# Nanobody substitutions against a DUF4864 domain-containing protein

Target, a DUF4864 domain-containing protein from Cyanophyceae: MEATDNDFIAIRSVIERQLAAFQKDDAQTAFALASPGIREQFQNADNFMRMVSISYPAVYRPRSVFFEKITTIQDNITQPVLLLAPDGKPLRALYFMEKQQDESWKINGCILVSVEAETI

Starting nanobody, numbered sequentially along the chain: EVQLVESGGGLVQAGGSLRLSCAASGFTFSDYGTYWYRQAPGKQRVVVASISKDGRTKYSNSVKGRFTISRDNAKNTVYLQMNSLKPEDTAVYYCARLPTRGGGLFQHWGQGTQVTVSS

Co-folded model of the target and the binder:
């Protein structure tokens, strides 16, 4: 299923809300925006927040955020986002998105890659 | 627990070949696509090859025609056959699964496997 312009707006809103929740250390809101699979993987919001704060500093406290053109990776609707990490290094976050039965979007994964990496 | 363990790295002369393995456990392997990444000294990780759950493959321009990714669902293993190796292929190589519906992922990196290509 291909992403539409309305999907991009909705997906961007979900990612922006999660990034804002991390800034406020609002674990419940950040976890609620994750897909059922992520919620099952981490079981509770505190575990999820701890993982992000330790393993994903560029997501937890980005110095800047820039949304790129939405794409598809192996049938996953994927939103690339350029992040500037707290140490000043640029990274590309590949947000794998999952559409729910109620048509809302959830974050189903995030992979950090070099900004020089090809998207394949 | 979900695990992906890389092996098969080593020291090889330019022009040589190596075959890397990525052994998966703790999840239904056949439901997931896989990436091979590499991280050269002083650089960030980049994707070099991908294979979907259905066996569709893609390659970065730097490895296309030289590397072949493949999968064996019976062995829960993804392979990277690396031919015509060059010194610029020197890196730690990592595998990782991709998310699927119901199987989300925030990426956790293993130890990787070192490939060193001497000139």
């Amino acid at each position: 299923m291909e992403a539409t312009d309305n999907d991009f707006i909705a997906i961007r809103s979900v990612i922006e809300r999660q990034l804002a929740a991390f800034q406020k250390d609002d674990a419940q809101t950040a976890f609620a925006l994750a897909s059922p699979g992520i919620r099952e993987q981490f079981q509770n919001a505190d575990n999820f927040m701890r993982m992000v704060s330790i393993s994903y500093p560029a997501v937890y406290r980005p110095r800047s955020v820039f949304f790129e053109k939405i794409t598809t990776i192996q049938d996953n609707i994927t939103q690339p986002v350029l992040l500037l990490a707290p140490d000043g290094k640029p990274l590309r976050a590949l947000y794998f998105m999952e559409k729910q039965q109620d048509e809302s979007w959830k974050i189903n994964g995030c992979i950090l890659v070099s900004v020089e990496a090809e998207t394949i | 627990e979900v695990q992906l363990v890389e092996s098969g790295g080593g020291l090889v002369q330019a022009g040589g070949s190596l075959r890397l393995s990525c052994a998966a456990s703790g999840f239904t392997f056949s439901d997931y696509g896989t990436y091979w990444y590499r991280q050269a000294p002083g650089k960030q990780r980049v994707v070099v090859a991908s294979i979907s759950k259905d066996g569709r493959t893609k390659y970065s321009n730097s490895v296309k025609g030289r590397f072949t990714i493949s999968r064996d669902n019976a062995k829960n293993t993804v392979y990277l056959q690396m031919n015509s190796l060059k010194p610029e292929d020197t890196a730690v190589y990592y595998c990782a699964r991709l998310p699927t519906r119901g199987g989300g992922l925030f990426q956790h990196w293993g130890q990787g496997t070192q490939v060193t290509v001497s000139s």

All structures and outcomes here come from computational prediction, with no assay behind them.

## CDR2 and the CDR3 loop

S50Y, in CDR2, scores about level with the starting design, which remains the incumbent. Ser50 only grazes target Gln74 and Ile120, whereas tyrosine packs against both. However, binder Ile51 and Ser52 let go of target Gln74, and binder Tyr35 leaves target Ile73, so gains and losses may cancel.

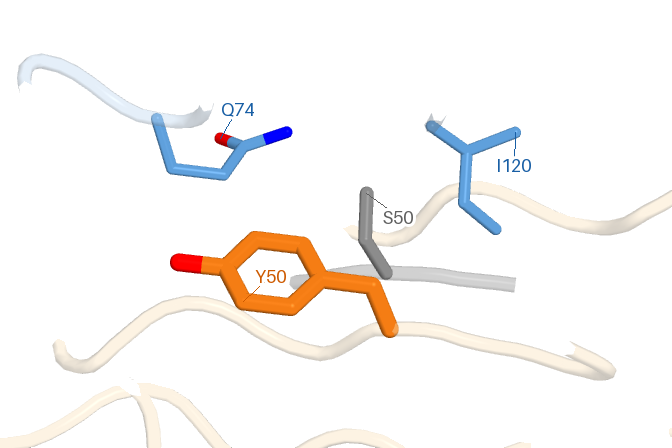
S50Y beside target Gln74 and Ile120, with the old side chain gray, the new one orange and target residues blue. Only one of the repeated predictions is pictured each time, with dashes for its possible hydrogen bonds; some don't hold up in repeat predictions, and the text doesn't count them.

P99T, in CDR3, is strongly disfavored by the calculation. Pro99 rests against target Phe96, and its backbone hydrogen-bonds to target Asn76. With threonine, no reliable complex is predicted. Proline restricts the backbone, so it may hold the loop in a shape that fits.

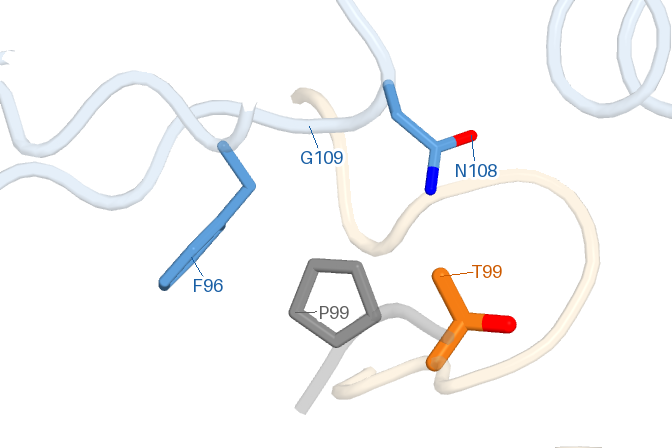
P99T near target Phe96, Asn108 and Gly109.

For G104R, further along CDR3, the predicted effect is strongly negative. Gly104 lies close to target Gly37, Ile38, Gln41 and Asn108 while making little contact. The arginine design cannot be placed with confidence, perhaps because a long side chain has no room here.

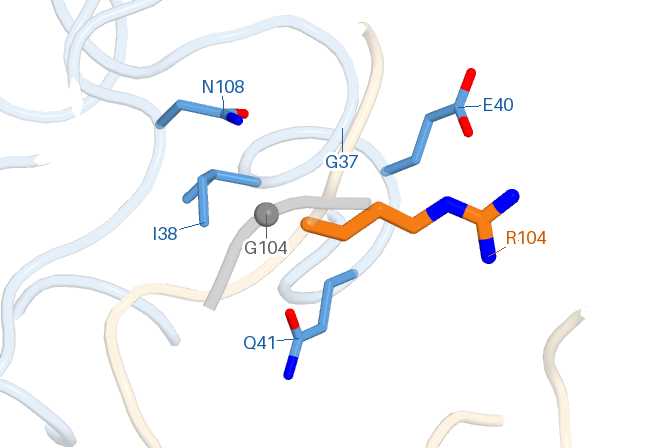
G104R among target Gly37, Ile38, Glu40, Gln41 and Asn108.

K58S, in CDR2, scores below the incumbent. Both lysine and serine contact target Ile120. Elsewhere the packing rearranges and hydrogen bonds disappear, from binder Gln44 to target Pro90 and from binder Ile51 to target Gln74, suggesting an indirect cost.

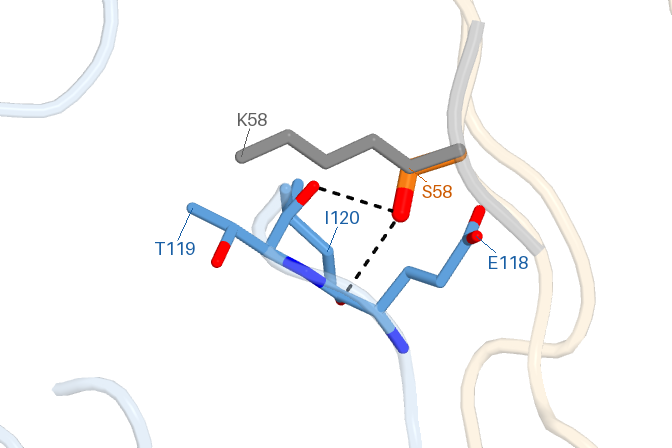
K58S near target Glu118, Thr119 and Ile120, with the old binder overlaid on the new pose.

## CDR3 along target Asn108, with CDR1 and CDR2

The CDR3 pair R101Q/L105Q is favored by the calculation and becomes the incumbent. Gln101 keeps arginine's packing against target Glu98 but drops its hydrogen bond to the backbone of target Lys99. Gln105 retains backbone pairing with target Asn108, though not with Cys110. Nearby, binder Gly104 and Phe106 gain backbone hydrogen bonds to target Asn108 and Gln41, respectively. The loop may settle better, but neither substitution can be credited alone.

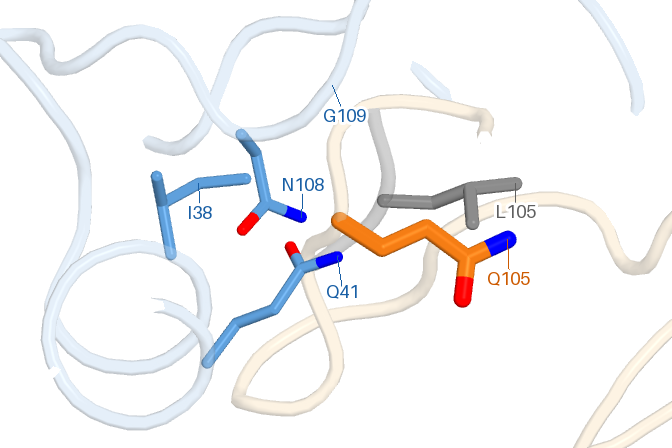
L105Q beside target Ile38, Gln41, Asn108 and Gly109.

Y35T/G104A, spanning CDR1 and CDR3, has a negative predicted effect. Tyr35 packs against target Ile73 and hydrogen-bonds to the backbone of target Ile120, while threonine makes no lasting contact. Ala104 touches target Gly37 and Ile38 but gives up glycine's backbone bond to target Asn108. Binder Gln107 also loses its hold on target Cys110 and Ile111. Either substitution could be responsible.

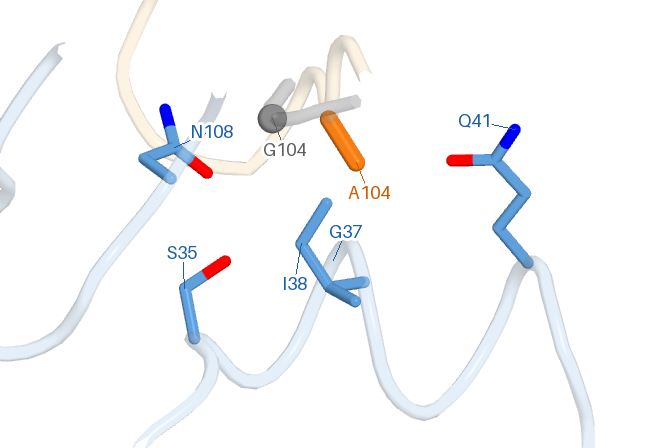
G104A near target Gly37, Ile38, Gln41 and Asn108.

G104W scores far below the incumbent. Glycine's backbone bonds to target Asn108, and replacing it with tryptophan leaves no trustworthy pose. The large ring may crowd the target, or the loop may need a bend that glycine adopts most easily.

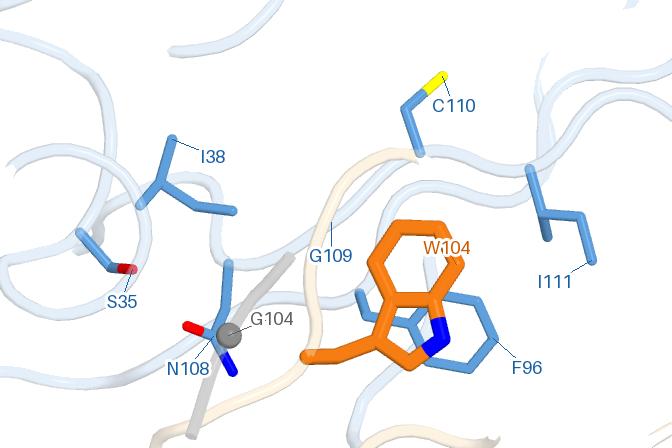
G104W among target Ile38, Phe96, Asn108 and Ile111.

G104A on its own is strongly disfavored. Even an added methyl group at this contact with target Asn108 leaves the complex uncertain, which supports a need for glycine itself. The contacts do not explain why the penalty is milder alongside Y35T.

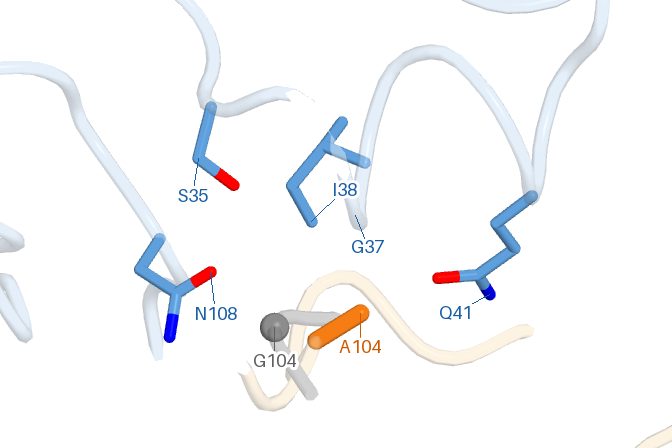
G104A beside target Ser35, Gly37, Ile38 and Asn108.

The predicted effect of S50D/F106R, in CDR2 and CDR3, is strongly negative. Ser50 makes little contact, but Phe106 nestles among target Ile38, Phe42, Phe48, Met51, Tyr56, Ile107 and Cys110. The new design has no dependable pose. Putting a charge into that hydrophobic pocket is a likely cause, although the aspartate may contribute.

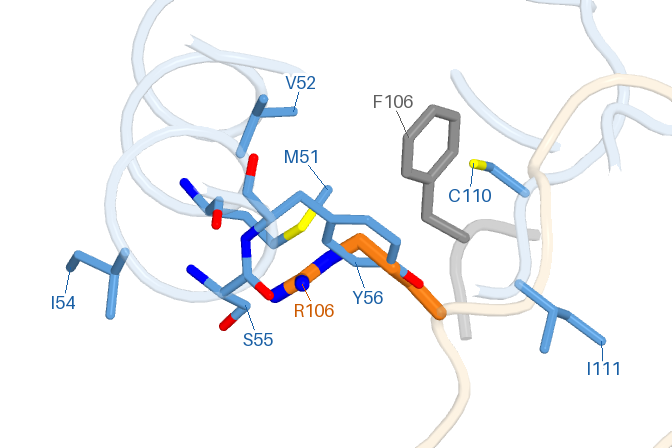
F106R overlaid on the earlier pose, near target Met51, Tyr56, Cys110 and Ile111.

Q105F scores below the incumbent. Phenylalanine preserves the backbone pairing with target Asn108 and adds packing against target Gln41, so the contacts do not account for the drop. An aromatic ring may simply suit these polar neighbors less well than an amide.

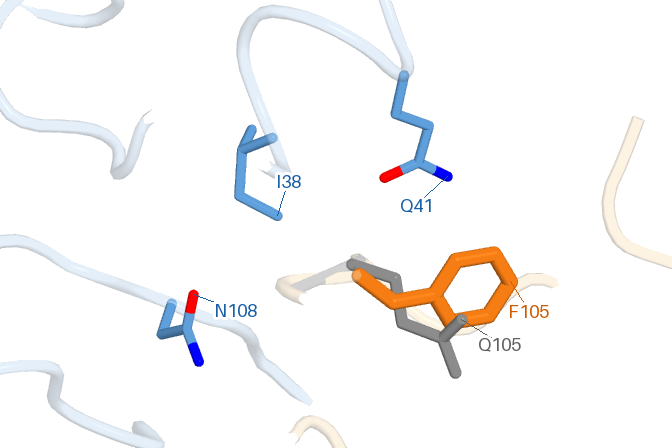
Q105F beside target Ile38, Gln41 and Asn108.

For S50I, in CDR2, the predicted effect is neutral, and serine stays. Light contact with target Gln74 and Ile120 gives way to light contact with Ile111 as the pose shifts. Binder Arg45 gains a hydrogen bond to target Ser55, while binder Tyr35 loses its bond to target Ile120. Such exchanges appear to balance.

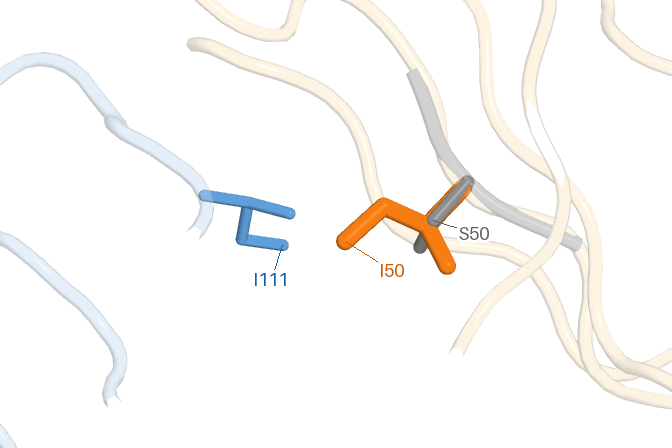
S50I near target Ile111, with the old binder overlaid on the new pose.

The calculation strongly disfavors P99F. An aromatic ring might seem a good partner for target Phe96, against which proline packs, yet no convincing complex emerges. As with threonine, losing proline's compact, constrained shape is a plausible cause.

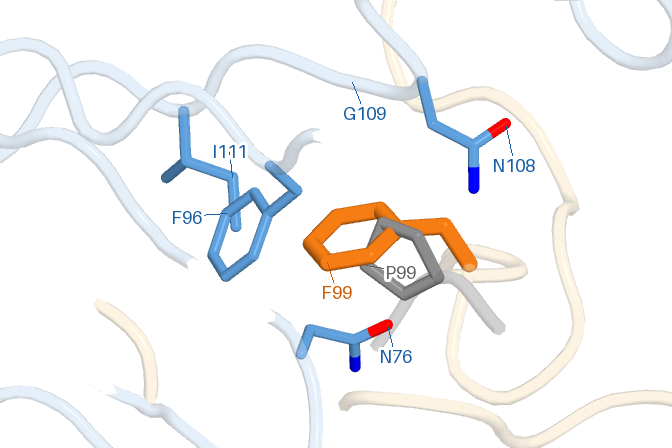
P99F among target Asn76, Phe96, Asn108 and Ile111.

Q101K scores about the same as the incumbent and is not kept. Lysine lies against target Glu98 as glutamine does, without forming a salt bridge. Binder Gln105 regains backbone pairing with target Cys110, but neither this nor the positive charge yields a clear predicted benefit.

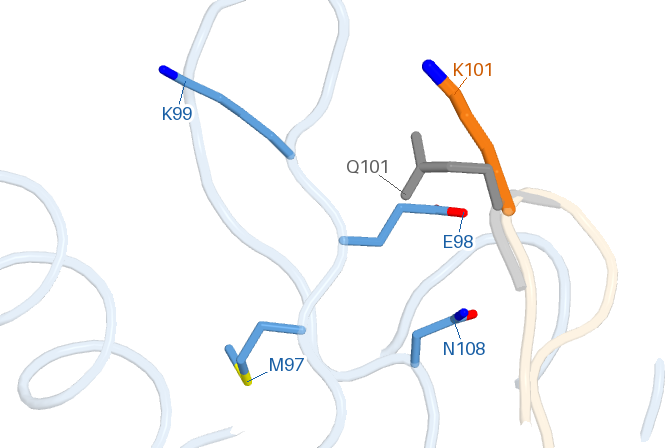
Q101K near target Met97, Glu98, Lys99 and Asn108.

## The surfaces facing target Gln74 and Asn108

G33H, in CDR1, has a positive predicted effect and is carried forward with R101Q/L105Q. Glycine scarcely reaches target Gln74. Histidine packs against target Gln74 and Asp75 and hydrogen-bonds to the aspartate, which loses its salt bridge to binder Arg56. Filling the gap beside this polar target loop apparently outweighs that loss.

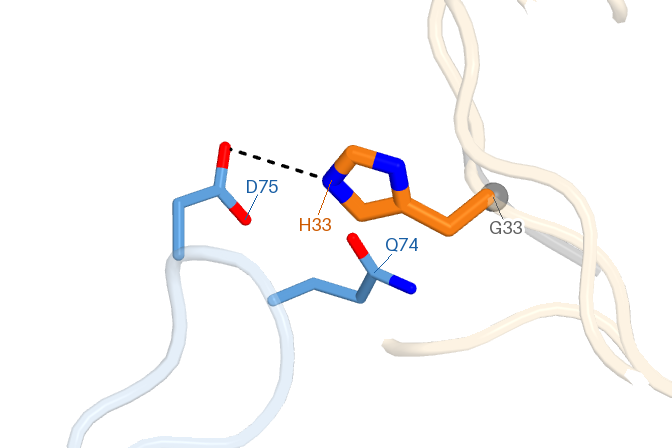
G33H beside target Gln74 and Asp75.

G104R, made on the new incumbent, scores far below it. Gly104 still bonds through its backbone to target Asn108, and arginine again leaves the binder without a reliable placement. The histidine in CDR1 does not seem to relax the constraint on CDR3.

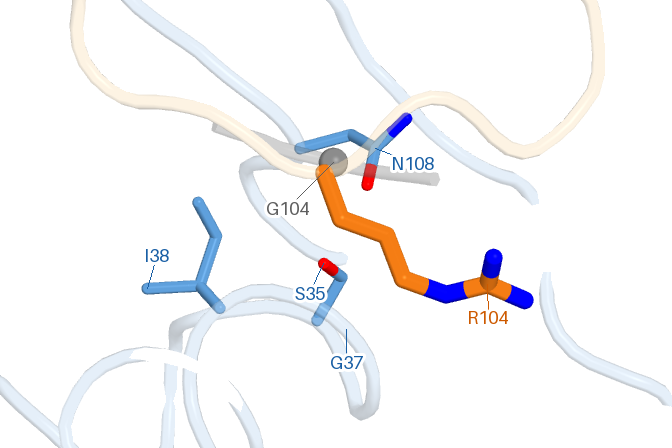
G104R near target Ser35, Gly37, Ile38 and Asn108.

With P99Y, the predicted effect is strongly negative. Pro99 here packs against target Phe96 and Asn108 and keeps its backbone bond to target Asn76, whereas the tyrosine complex is too uncertain to interpret. Small polar and large aromatic replacements fare alike, pointing to loop geometry more than size.

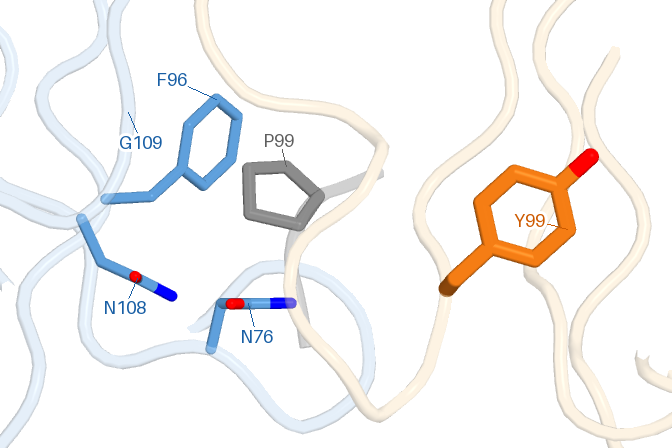
P99Y overlaid on the earlier pose, near target Asn76, Phe96 and Asn108.

Y35F, in CDR1, is heavily disfavored by the calculation. Tyr35 packs against target Gln74 and Ile120 and hydrogen-bonds to the latter's backbone. Phenylalanine lacks the hydroxyl and only brushes these residues and target Ile73. Binder Asn61 also loses its packing against target Glu118. The ring may now occupy space without satisfying nearby polar groups.

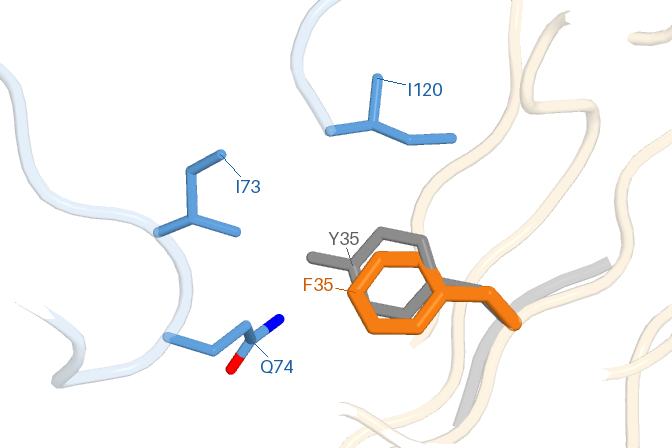
Y35F beside target Ile73, Gln74 and Ile120.

Y35Q scores above the incumbent and replaces it. Glutamine also gives up tyrosine's contacts, only skimming target Ile73 and Ile120. This time, however, binder Ser50 gains hydrogen bonds to target Gln74 and the backbone of target Ile120. A flexible polar residue may let serine take over in a way that phenylalanine does not. Ser50 also bonds to target Gln74 in Y35T/G104A, where the alanine could mask any benefit.

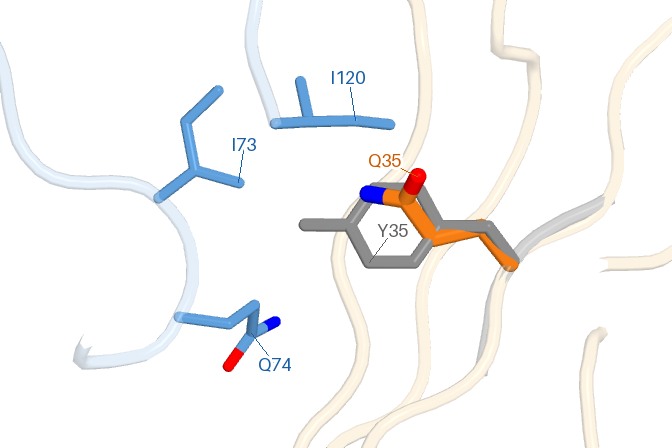
Y35Q beside target Ile73, Gln74 and Ile120.

S50G/G102R, in CDR2 and CDR3, is disfavored. Gly50 cannot make serine's hydrogen bonds to target Gln74 and Ile120. Arg102 loses glycine's backbone bond to target Glu98 and finds no stable partner, and the bond from binder Gly104 to target Asn108 disappears too. Both sites lose contacts, so the cost cannot be assigned to either alone.

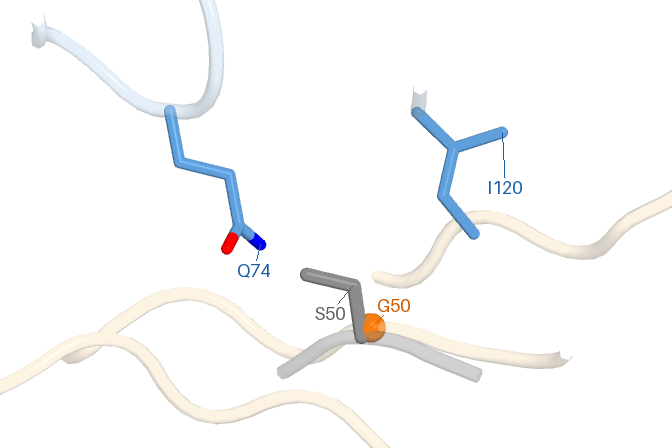
S50G near target Gln74 and Ile120.

## The whole interface

The best design overall is G33H/Y35Q/R101Q/L105Q. It scores far above the starting nanobody, and its interface is predicted with confidence.

Final sequence: EVQLVESGGGLVQAGGSLRLSCAASGFTFSDYHTQWYRQAPGKQRVVVASISKDGRTKYSNSVKGRFTISRDNAKNTVYLQMNSLKPEDTAVYYCARLPTQGGGQFQHWGQGTQVTVSS

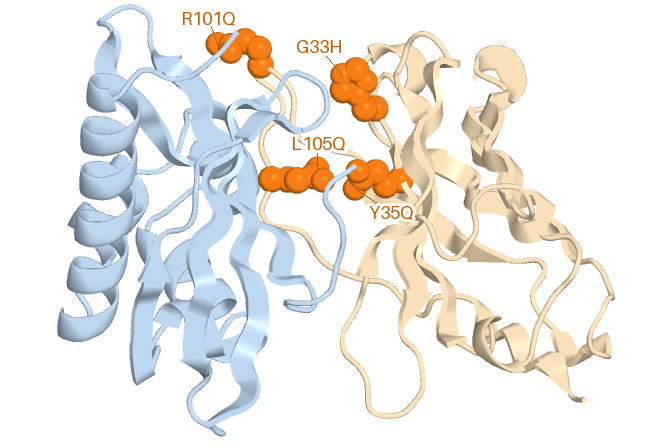
The final complex, with the target pale blue, the binder pale orange and the side chains of G33H/Y35Q/R101Q/L105Q as orange spheres.

Against this target, the predictions favor a CDR3 that pairs its backbone with the target strand carrying Asn108 and Cys110, through binder Gln105 and Gln107. Binder Phe106 supplies a large hydrophobic side chain for the adjacent pocket, while Pro99 and Gly104 appear to set the loop's shape. Glutamines at binder positions 101 and 105 are favored as a pair, and lysine is tolerated at 101.

Around target Gln74, Asp75 and Ile120, the predictions favor polar binder side chains: histidine at 33, glutamine at 35 and a hydrogen-bonding serine at 50. The framework completes the modelled interface, with binder Tyr37 and Trp109 against target Ile111, binder Val47 and the CDR2 residue Lys58 against target Ile120, and binder Arg45 paired with the backbone of target Ser114.

The changes to avoid in the binder, according to the predictions, are replacing Pro99 or Gly104, placing phenylalanine at 35 or 105, and shortening Lys58 to serine. Arginine at 102 or 106 is also suspect, though each is seen only together with a substitution at position 50.